How does a binder hold on to a surface where acidic side chains lie right beside aromatic rings? The rings prefer to be buried, while the carboxylates give up their water only at a price. That was the problem posed to a nanobody by a largely helical site on a DUF2789 domain-containing protein from Gammaproteobacteria. All structures and outcomes here were computed, and none was measured.

The target was: MDTTKANLNTLFEQLGMASDPVSISHFIQGYHLDADTPIEAAGFWSQAQADFLKEGRCSDGEWSEIIDQLDTLLHKN

The starting nanobody, numbered sequentially rather than by an antibody scheme, was: QLQLVESGGGLVQAGGSMRLSCAASRNIRFYIMGWHRQAPGKQRELVAKIAYVGPDYADSVKGRFTISRDNTKNTVYLQMNSLKVEDTAVYYCAAREGPDEWDYWGQGTQVTVSS

Backbone model:
């Protein structure tokens, strides 16, 4: 059942970034990750942001799916 | 499922300080945690929230209140300094995972600031 409470908006909020749909779209359009670069290793994150992404991606929960979605979006751009 | 219990409230003189605690029944690492307050006859308002990356505050408390969290103790704190009579309210701890709605609430703790 796709009733997860975590979503892309809340991911951006956890990262301390503007989390409205327009701001999220602008961020995704403004960045691209090389195929070799996993999202948590991108150089534009602060240490706290990178820590959240690494911890969340390794968790057995909803955050790993949401972080994978952002990873896909950034690699697709 | 997540239970939140506030403590630390009471009576304090204006200009004084008080620290509120919110104990959670399980890991809060991936929740956005917040403190709200409700004065008699007023709507409940968000005072402070804390995400993984940093806190955010209502304008009325900036510079006076500090929210913090200890994920190893599953506890959130609100340090309130330079208290004013208008800070008198019931303070509630809350938690959410998604946007816009606070899903879990404590029972509240009374803070009374006397002149």
């Amino acid at each position: 059942m796709d009733t997860t409470k975590a979503n892309l908006n809340t991911l951006f909020e956890q990262l301390g970034m503007a989390s409205d749909p327009v701001s999220i779209s602008h961020f995704i359009q403004g960045y691209h990750l090389d195929a070799d670069t996993p999202i948590e290793a991108a150089g534009f994150w602060s240490q706290a942001q990178a820590d959240f992404l690494k911890e969340g991606r390794c968790s057995d929960g909803e955050w790993s799916e949401i972080i994978d979605q952002l990873d896909t979006l950034l690699h697709k751009n | 499922q997540l239970q939140l219990v506030e403590s630390g409230g009471g009576l304090v003189q204006a200009g004084g300080s008080m620290r509120l605690s919110c104990a959670a029944s399980r890991n809060i690492r991936f929740y956005i945690m917040g403190w709200h307050r409700q004065a008699p006859g007023k709507q409940r308002e968000l005072v402070a929230k804390i995400a993984y990356v940093g806190p955010d505050y209502a304008d009325s408390v900036k510079g006076r209140f500090t929210i913090s969290r200890d994920n190893t103790k599953n506890t959130v704190y609100l340090q309130m300094n330079s208290l004013k009579v208008e800070d008198t309210a019931v303070y509630y701890c809350a938690a959410r995972e998604g946007p816009d709605e606070w899903d879990y609430w404590g029972q509240g703790t009374q803070v009374t600031v006397s002149s």

In the starting model, binder residues F30 and I32 of CDR1 and A51, Y52 and V53 of CDR2 gathered around the target's Q14. Next door, binder K49 and R96 formed salt bridges with target E13. Each trial was built on the best design so far, the baseline, and compared with it.

The first trial changed F to Y at position 30, and it ranked worse. The phenylalanine had rested against target F52, E55, G56, S59 and W63. Burying an added hydroxyl there may have been costly, but the variant gave no reliable pose to inspect.

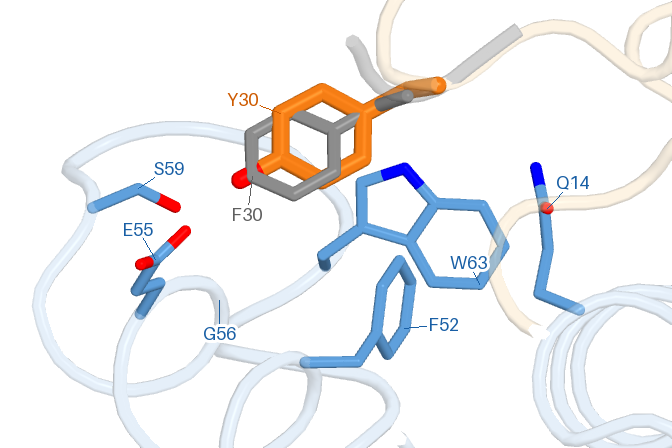
F to Y at position 30, with the old side chain gray, the new one orange, and target residues including F52 and W63 blue. Throughout, dashed lines are the polar contacts of just the one model drawn; the text goes by what most predictions agree on, which may be fewer bonds.

Next came F to L at position 30 with Y to S at position 52, a far poorer predicted binder. Both original rings had touched target F52, and binder Y52 had also hydrogen-bonded to target E55. Losing aromatic surface was a plausible cause, though the pose was uncertain and the two changes could not be separated.

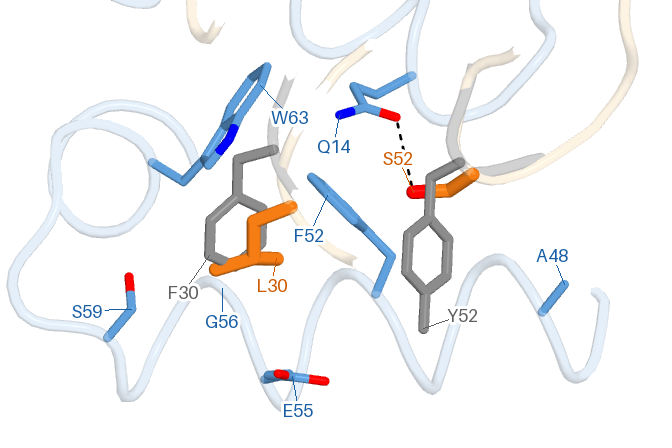
F to L at position 30 and Y to S at position 52, near target Q14, F52 and E55.

With E to K at position 97, predicted affinity increased. The glutamate, in CDR3, had only grazed the target. The lysine formed salt bridges with target D60 and E62, along with a backbone hydrogen bond to T10. A positive charge probably suited this acidic patch better than a negative one, and K97 joined the baseline.

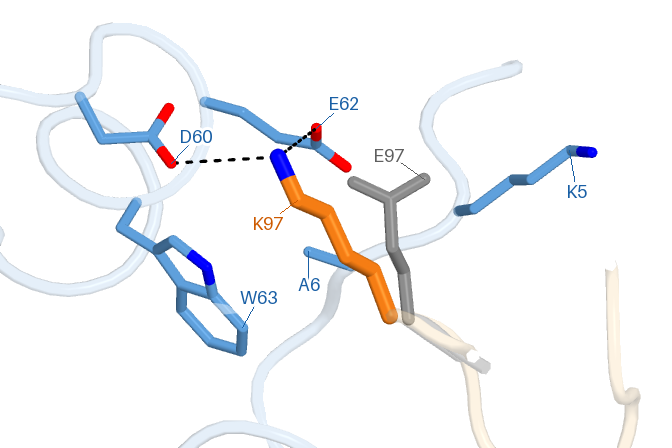
E to K at position 97, with target D60, E62 and W63.

Changing V to Y at position 53 ranked far worse. The valine had nestled among target Q14, L15, G16, A48 and Q49, its backbone hydrogen-bonded to that of Q14. The variant could not be placed with confidence, perhaps because the ring was too large for that space.

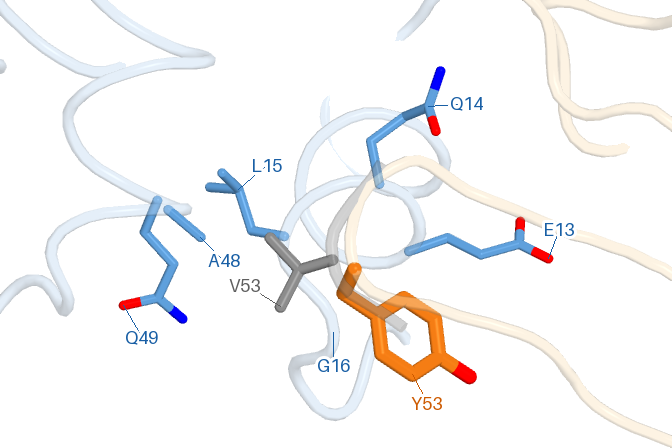
V to Y at position 53, among target L15, G16, A48 and Q49.

The calculation disfavored F to I at position 30 combined with G to N at position 98. Isoleucine kept the backbone hydrogen bonds to target Q14 and W63, but its packing shrank to W63 alone, and binder Y52 lost its contacts with target D51 and E55. The asparagine merely brushed target T10. The lost ring looked the likelier cause, although the trial did not isolate it.

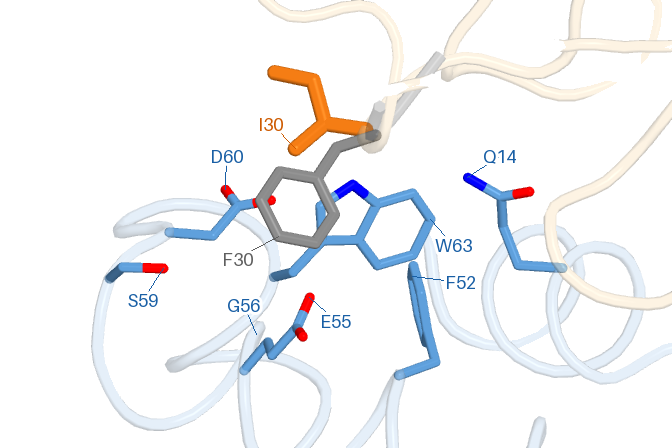
F to I at position 30, beside target F52, E55 and W63.

For V to F at position 53, the predicted effect was strongly negative. No dependable pose replaced the valine's fit against target L15, G16 and A48. Since phenylalanine lacks tyrosine's hydroxyl, bulk seemed the problem common to both rings.

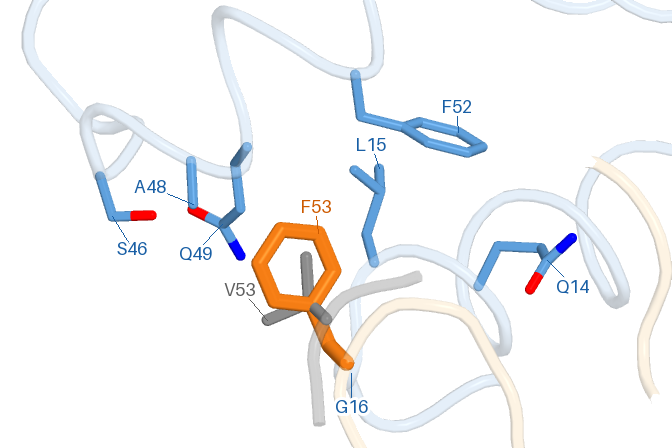
V to F at position 53, with target Q14, L15, A48 and Q49.

A to H at position 51 gave a poorer predicted binder. Alanine had simply touched target Q14, whereas histidine also reached E13 and hydrogen-bonded to its backbone. Binder Y52 gained contacts too, but V53 lost its packing against target Q14 and G16. The new bonds apparently did not repay that disturbance.

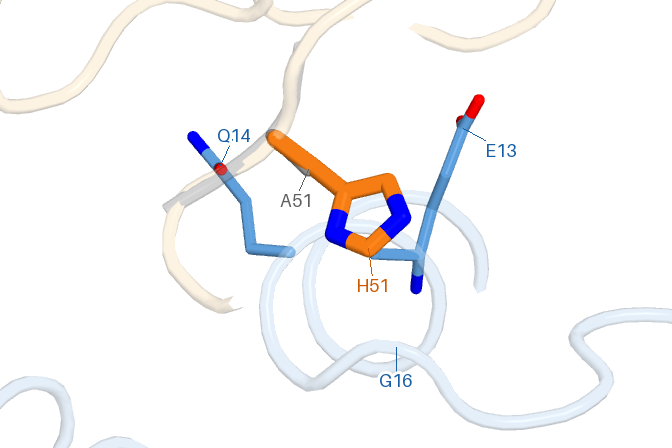
A to H at position 51, near target E13, Q14 and G16.

Predicted affinity decreased sharply with I to Q at position 32 plus V to Q at position 53. Binder I32 had lain against target E13 and Q14, and V53 against Q14 and its neighbors. Flexible amides may have been poor substitutes for these branched hydrocarbons, but the pose was unresolved and neither change was tested alone.

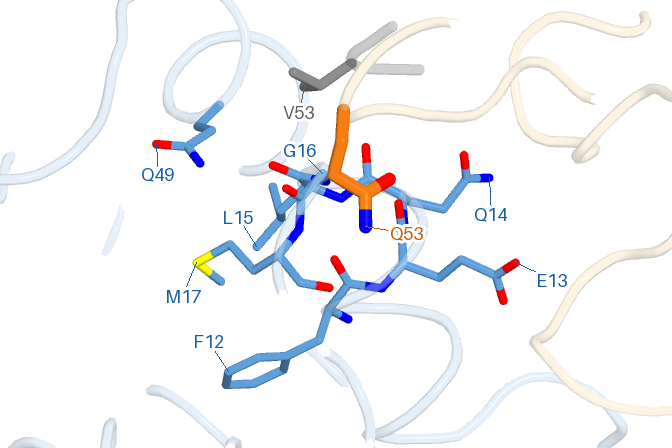
V to Q at position 53, overlaid on the earlier design's pose beside target Q14, L15 and G16.

Pairing R to L at position 29 with R to N at position 96 ranked far worse. Binder R29 had only skimmed target E55, while R96 had made a salt bridge with target E13, which a short, neutral asparagine cannot supply. That loss was a reasonable suspect, though there was no trustworthy model to confirm it.

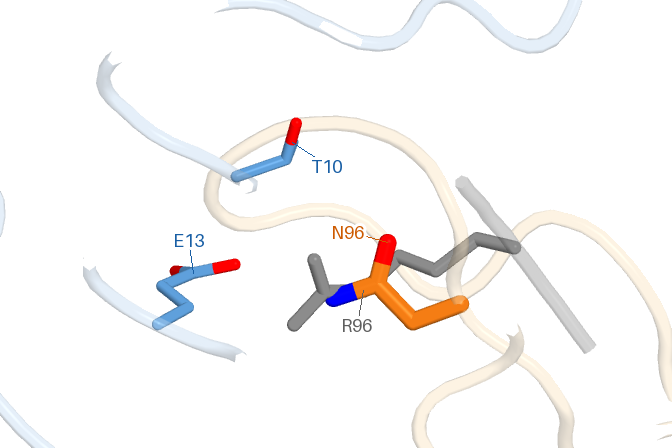
R to N at position 96, with target T10 and E13.

F to K at position 30 was strongly disfavored by the calculation. Target E55 and D60 were close enough to make a positive charge look attractive, but the phenylalanine had also covered target F52, G56 and W63. The variant found no convincing pose, suggesting that nonpolar packing mattered more here than charge.

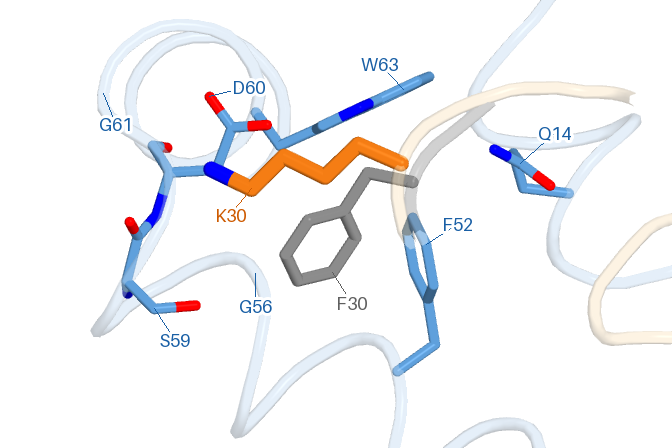
F to K at position 30, overlaid on the earlier design's pose near target F52, D60 and W63.

F to Y at position 30 then returned, now alongside K97, and predicted affinity decreased. This time the contacts could be read. Tyrosine still met target F52 and W63, but lost the packing against E55, G56 and D60 and the backbone hydrogen bond to W63. Binder Y52 also let go of target D51 and E55. Even a hydroxyl seemed enough to upset the fit.

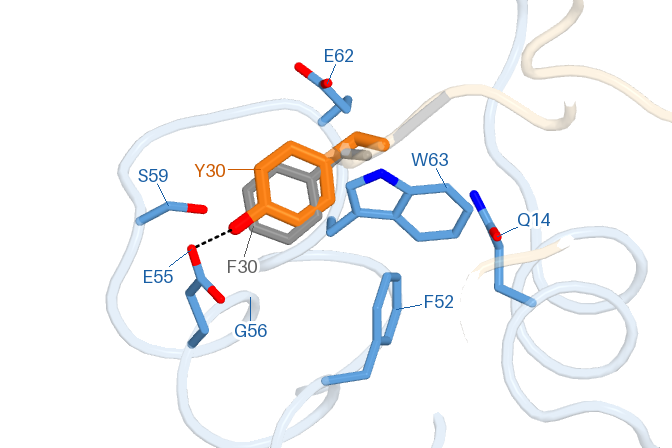
F to Y at position 30, among target F52, E55, G56 and W63.

G to V at position 98 had a negative predicted effect. Glycine had lightly touched target K5, A6 and T10, and valine just reached T10, while binder K97 gained packing against target E62. These contacts did not explain the result.

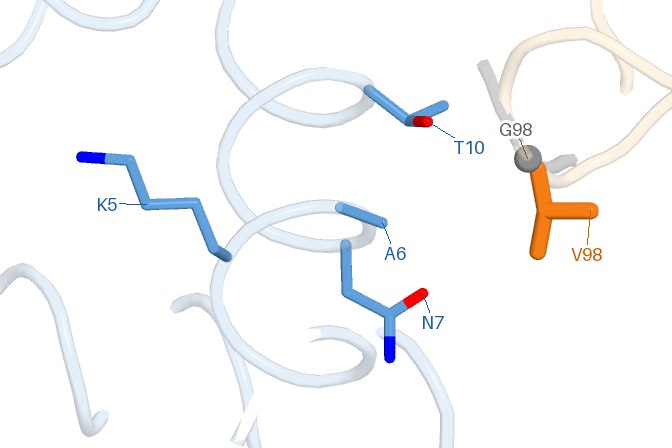
G to V at position 98, beside target K5, A6 and T10.

Together, Y to L at position 31 and Y to I at position 52 made a far poorer predicted binder. Binder Y31 had scarcely met target Q14, whereas Y52 had lain against Q14, D51 and F52. No reliable pose emerged. Both trials that removed Y52 fared badly, hinting that its ring mattered, but each carried a second change.

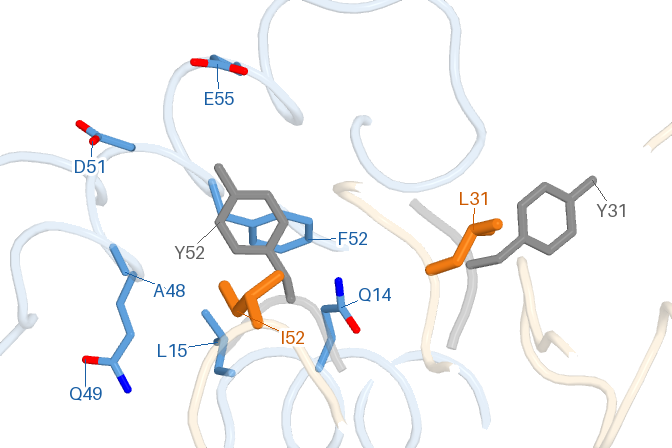
Y to L at position 31 and Y to I at position 52, near target Q14, D51 and F52.

D to N at position 103 was favored by the calculation. The aspartate, in CDR3, had made no lasting contact, but the asparagine leaned on target T4. Binder K97 added packing against target A6 and W63, and binder F30 against S59. Shedding a negative charge may have let the loop settle closer to this acidic target. N103 was carried forward.

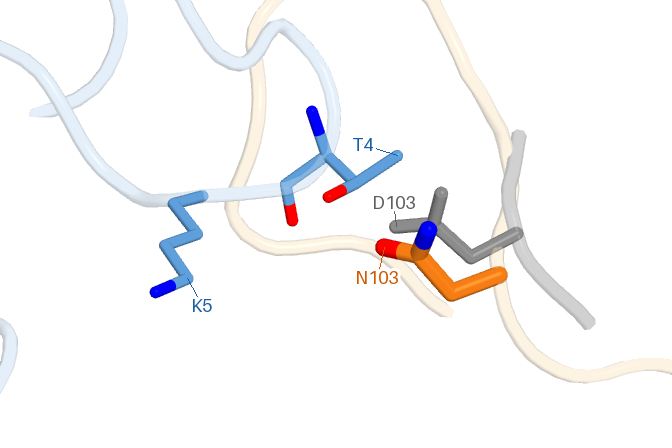
D to N at position 103, with target T4 and K5.

The change of K to L at position 97 ranked worse. Leucine preserved the backbone hydrogen bond to target T10, but gave up the salt bridges with D60 and E62 and the packing against A6 and W63. A new hydrogen bond from binder E101 to target T3 apparently could not compensate.

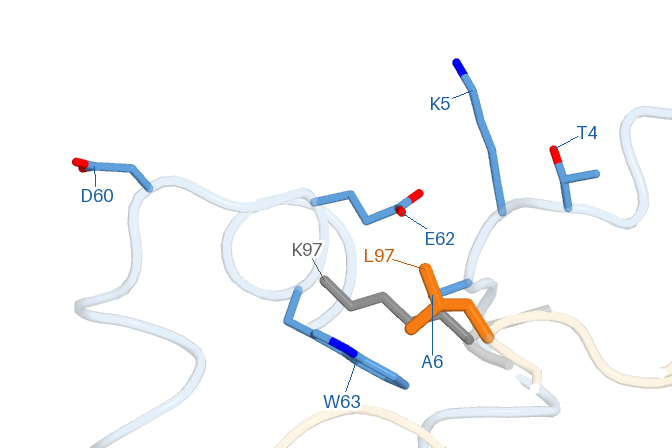
K to L at position 97, near target A6, D60, E62 and W63.

R to L at position 29 with P to S at position 99 produced a better predicted binder, and both entered the baseline. Proline had rested on target T3, N7 and T10. Serine instead hydrogen-bonded to N7 and paired its backbone with that of T3, perhaps helped by having the backbone NH that proline lacks. Binder R29 had by then formed a salt bridge with target E55, while leucine made no stable contact. The credit belonged to the pair, but this tolerance of L29 pointed to position 96 as the trouble in the earlier combination.

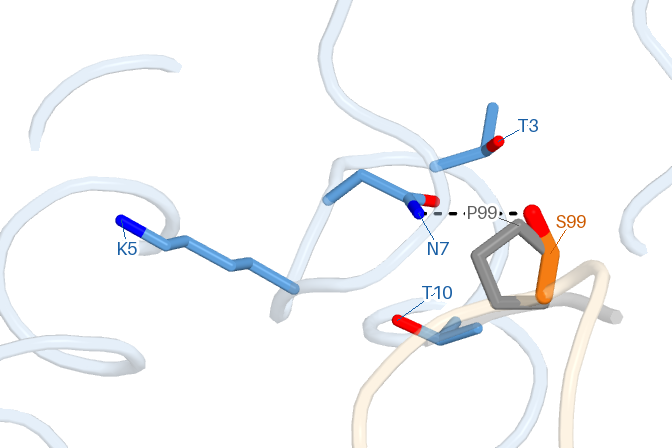
P to S at position 99, beside target T3, N7 and T10.

With I to N at position 32 and D to H at position 100, predicted affinity decreased steeply. Binder I32 had covered target E13 and Q14, and D100 had held target T3 through packing and hydrogen bonds. The variant's placement was uncertain, and either loss could have been responsible.

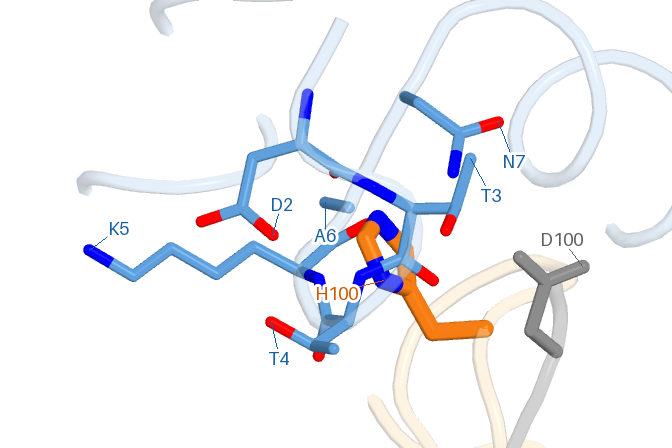
D to H at position 100, overlaid on the earlier design's pose near target D2, T3 and T4.

K to Y at position 97 ranked far worse. Tyrosine lay against target E62 and W63 and hydrogen-bonded to W63, but the lysine's salt bridge with D60 and backbone bond to T10 were gone. Binder F30 and S99 also lost their backbone bonds to target W63 and T3, respectively. Besides removing the charge, the ring probably displaced its neighbors.

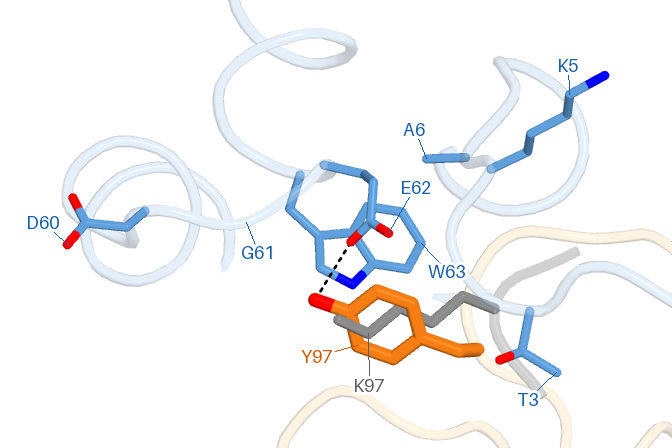
K to Y at position 97, with target D60, E62 and W63.

The best design overall therefore carried L29, K97, S99 and N103. It ranked far better than the start, and its interface was predicted with moderate confidence.

Its sequence was: QLQLVESGGGLVQAGGSMRLSCAASRNILFYIMGWHRQAPGKQRELVAKIAYVGPDYADSVKGRFTISRDNTKNTVYLQMNSLKVEDTAVYYCAARKGSDEWNYWGQGTQVTVSS

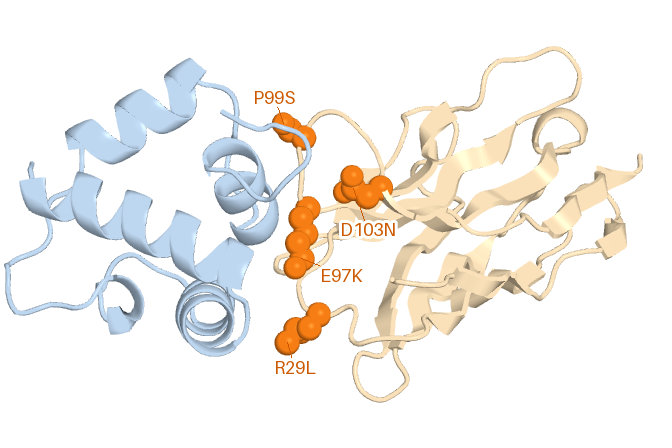
The whole final complex, with the target pale blue, the binder pale orange, and side chains that differ from the start as orange spheres.

So what did this target want from a binder? The predictions favored a close, largely nonpolar fit around target Q14: phenylalanine at binder position 30, compact residues at 51 and 53, and, on the evidence of paired changes only, isoleucine at 32 and tyrosine at 52. Around that core, they favored lysine at 97 facing target D60 and E62, with binder K49 and R96 retained beside target E13. Toward the target's N-terminal loop, the preferred design offered hydrogen bonds from S99 and D100 and a neutral amide at 103. The calculation argued against rings at 51, 53 or 97, valine in place of glycine at 98, and every replacement tried for F30, including a positive charge, despite the acids nearby.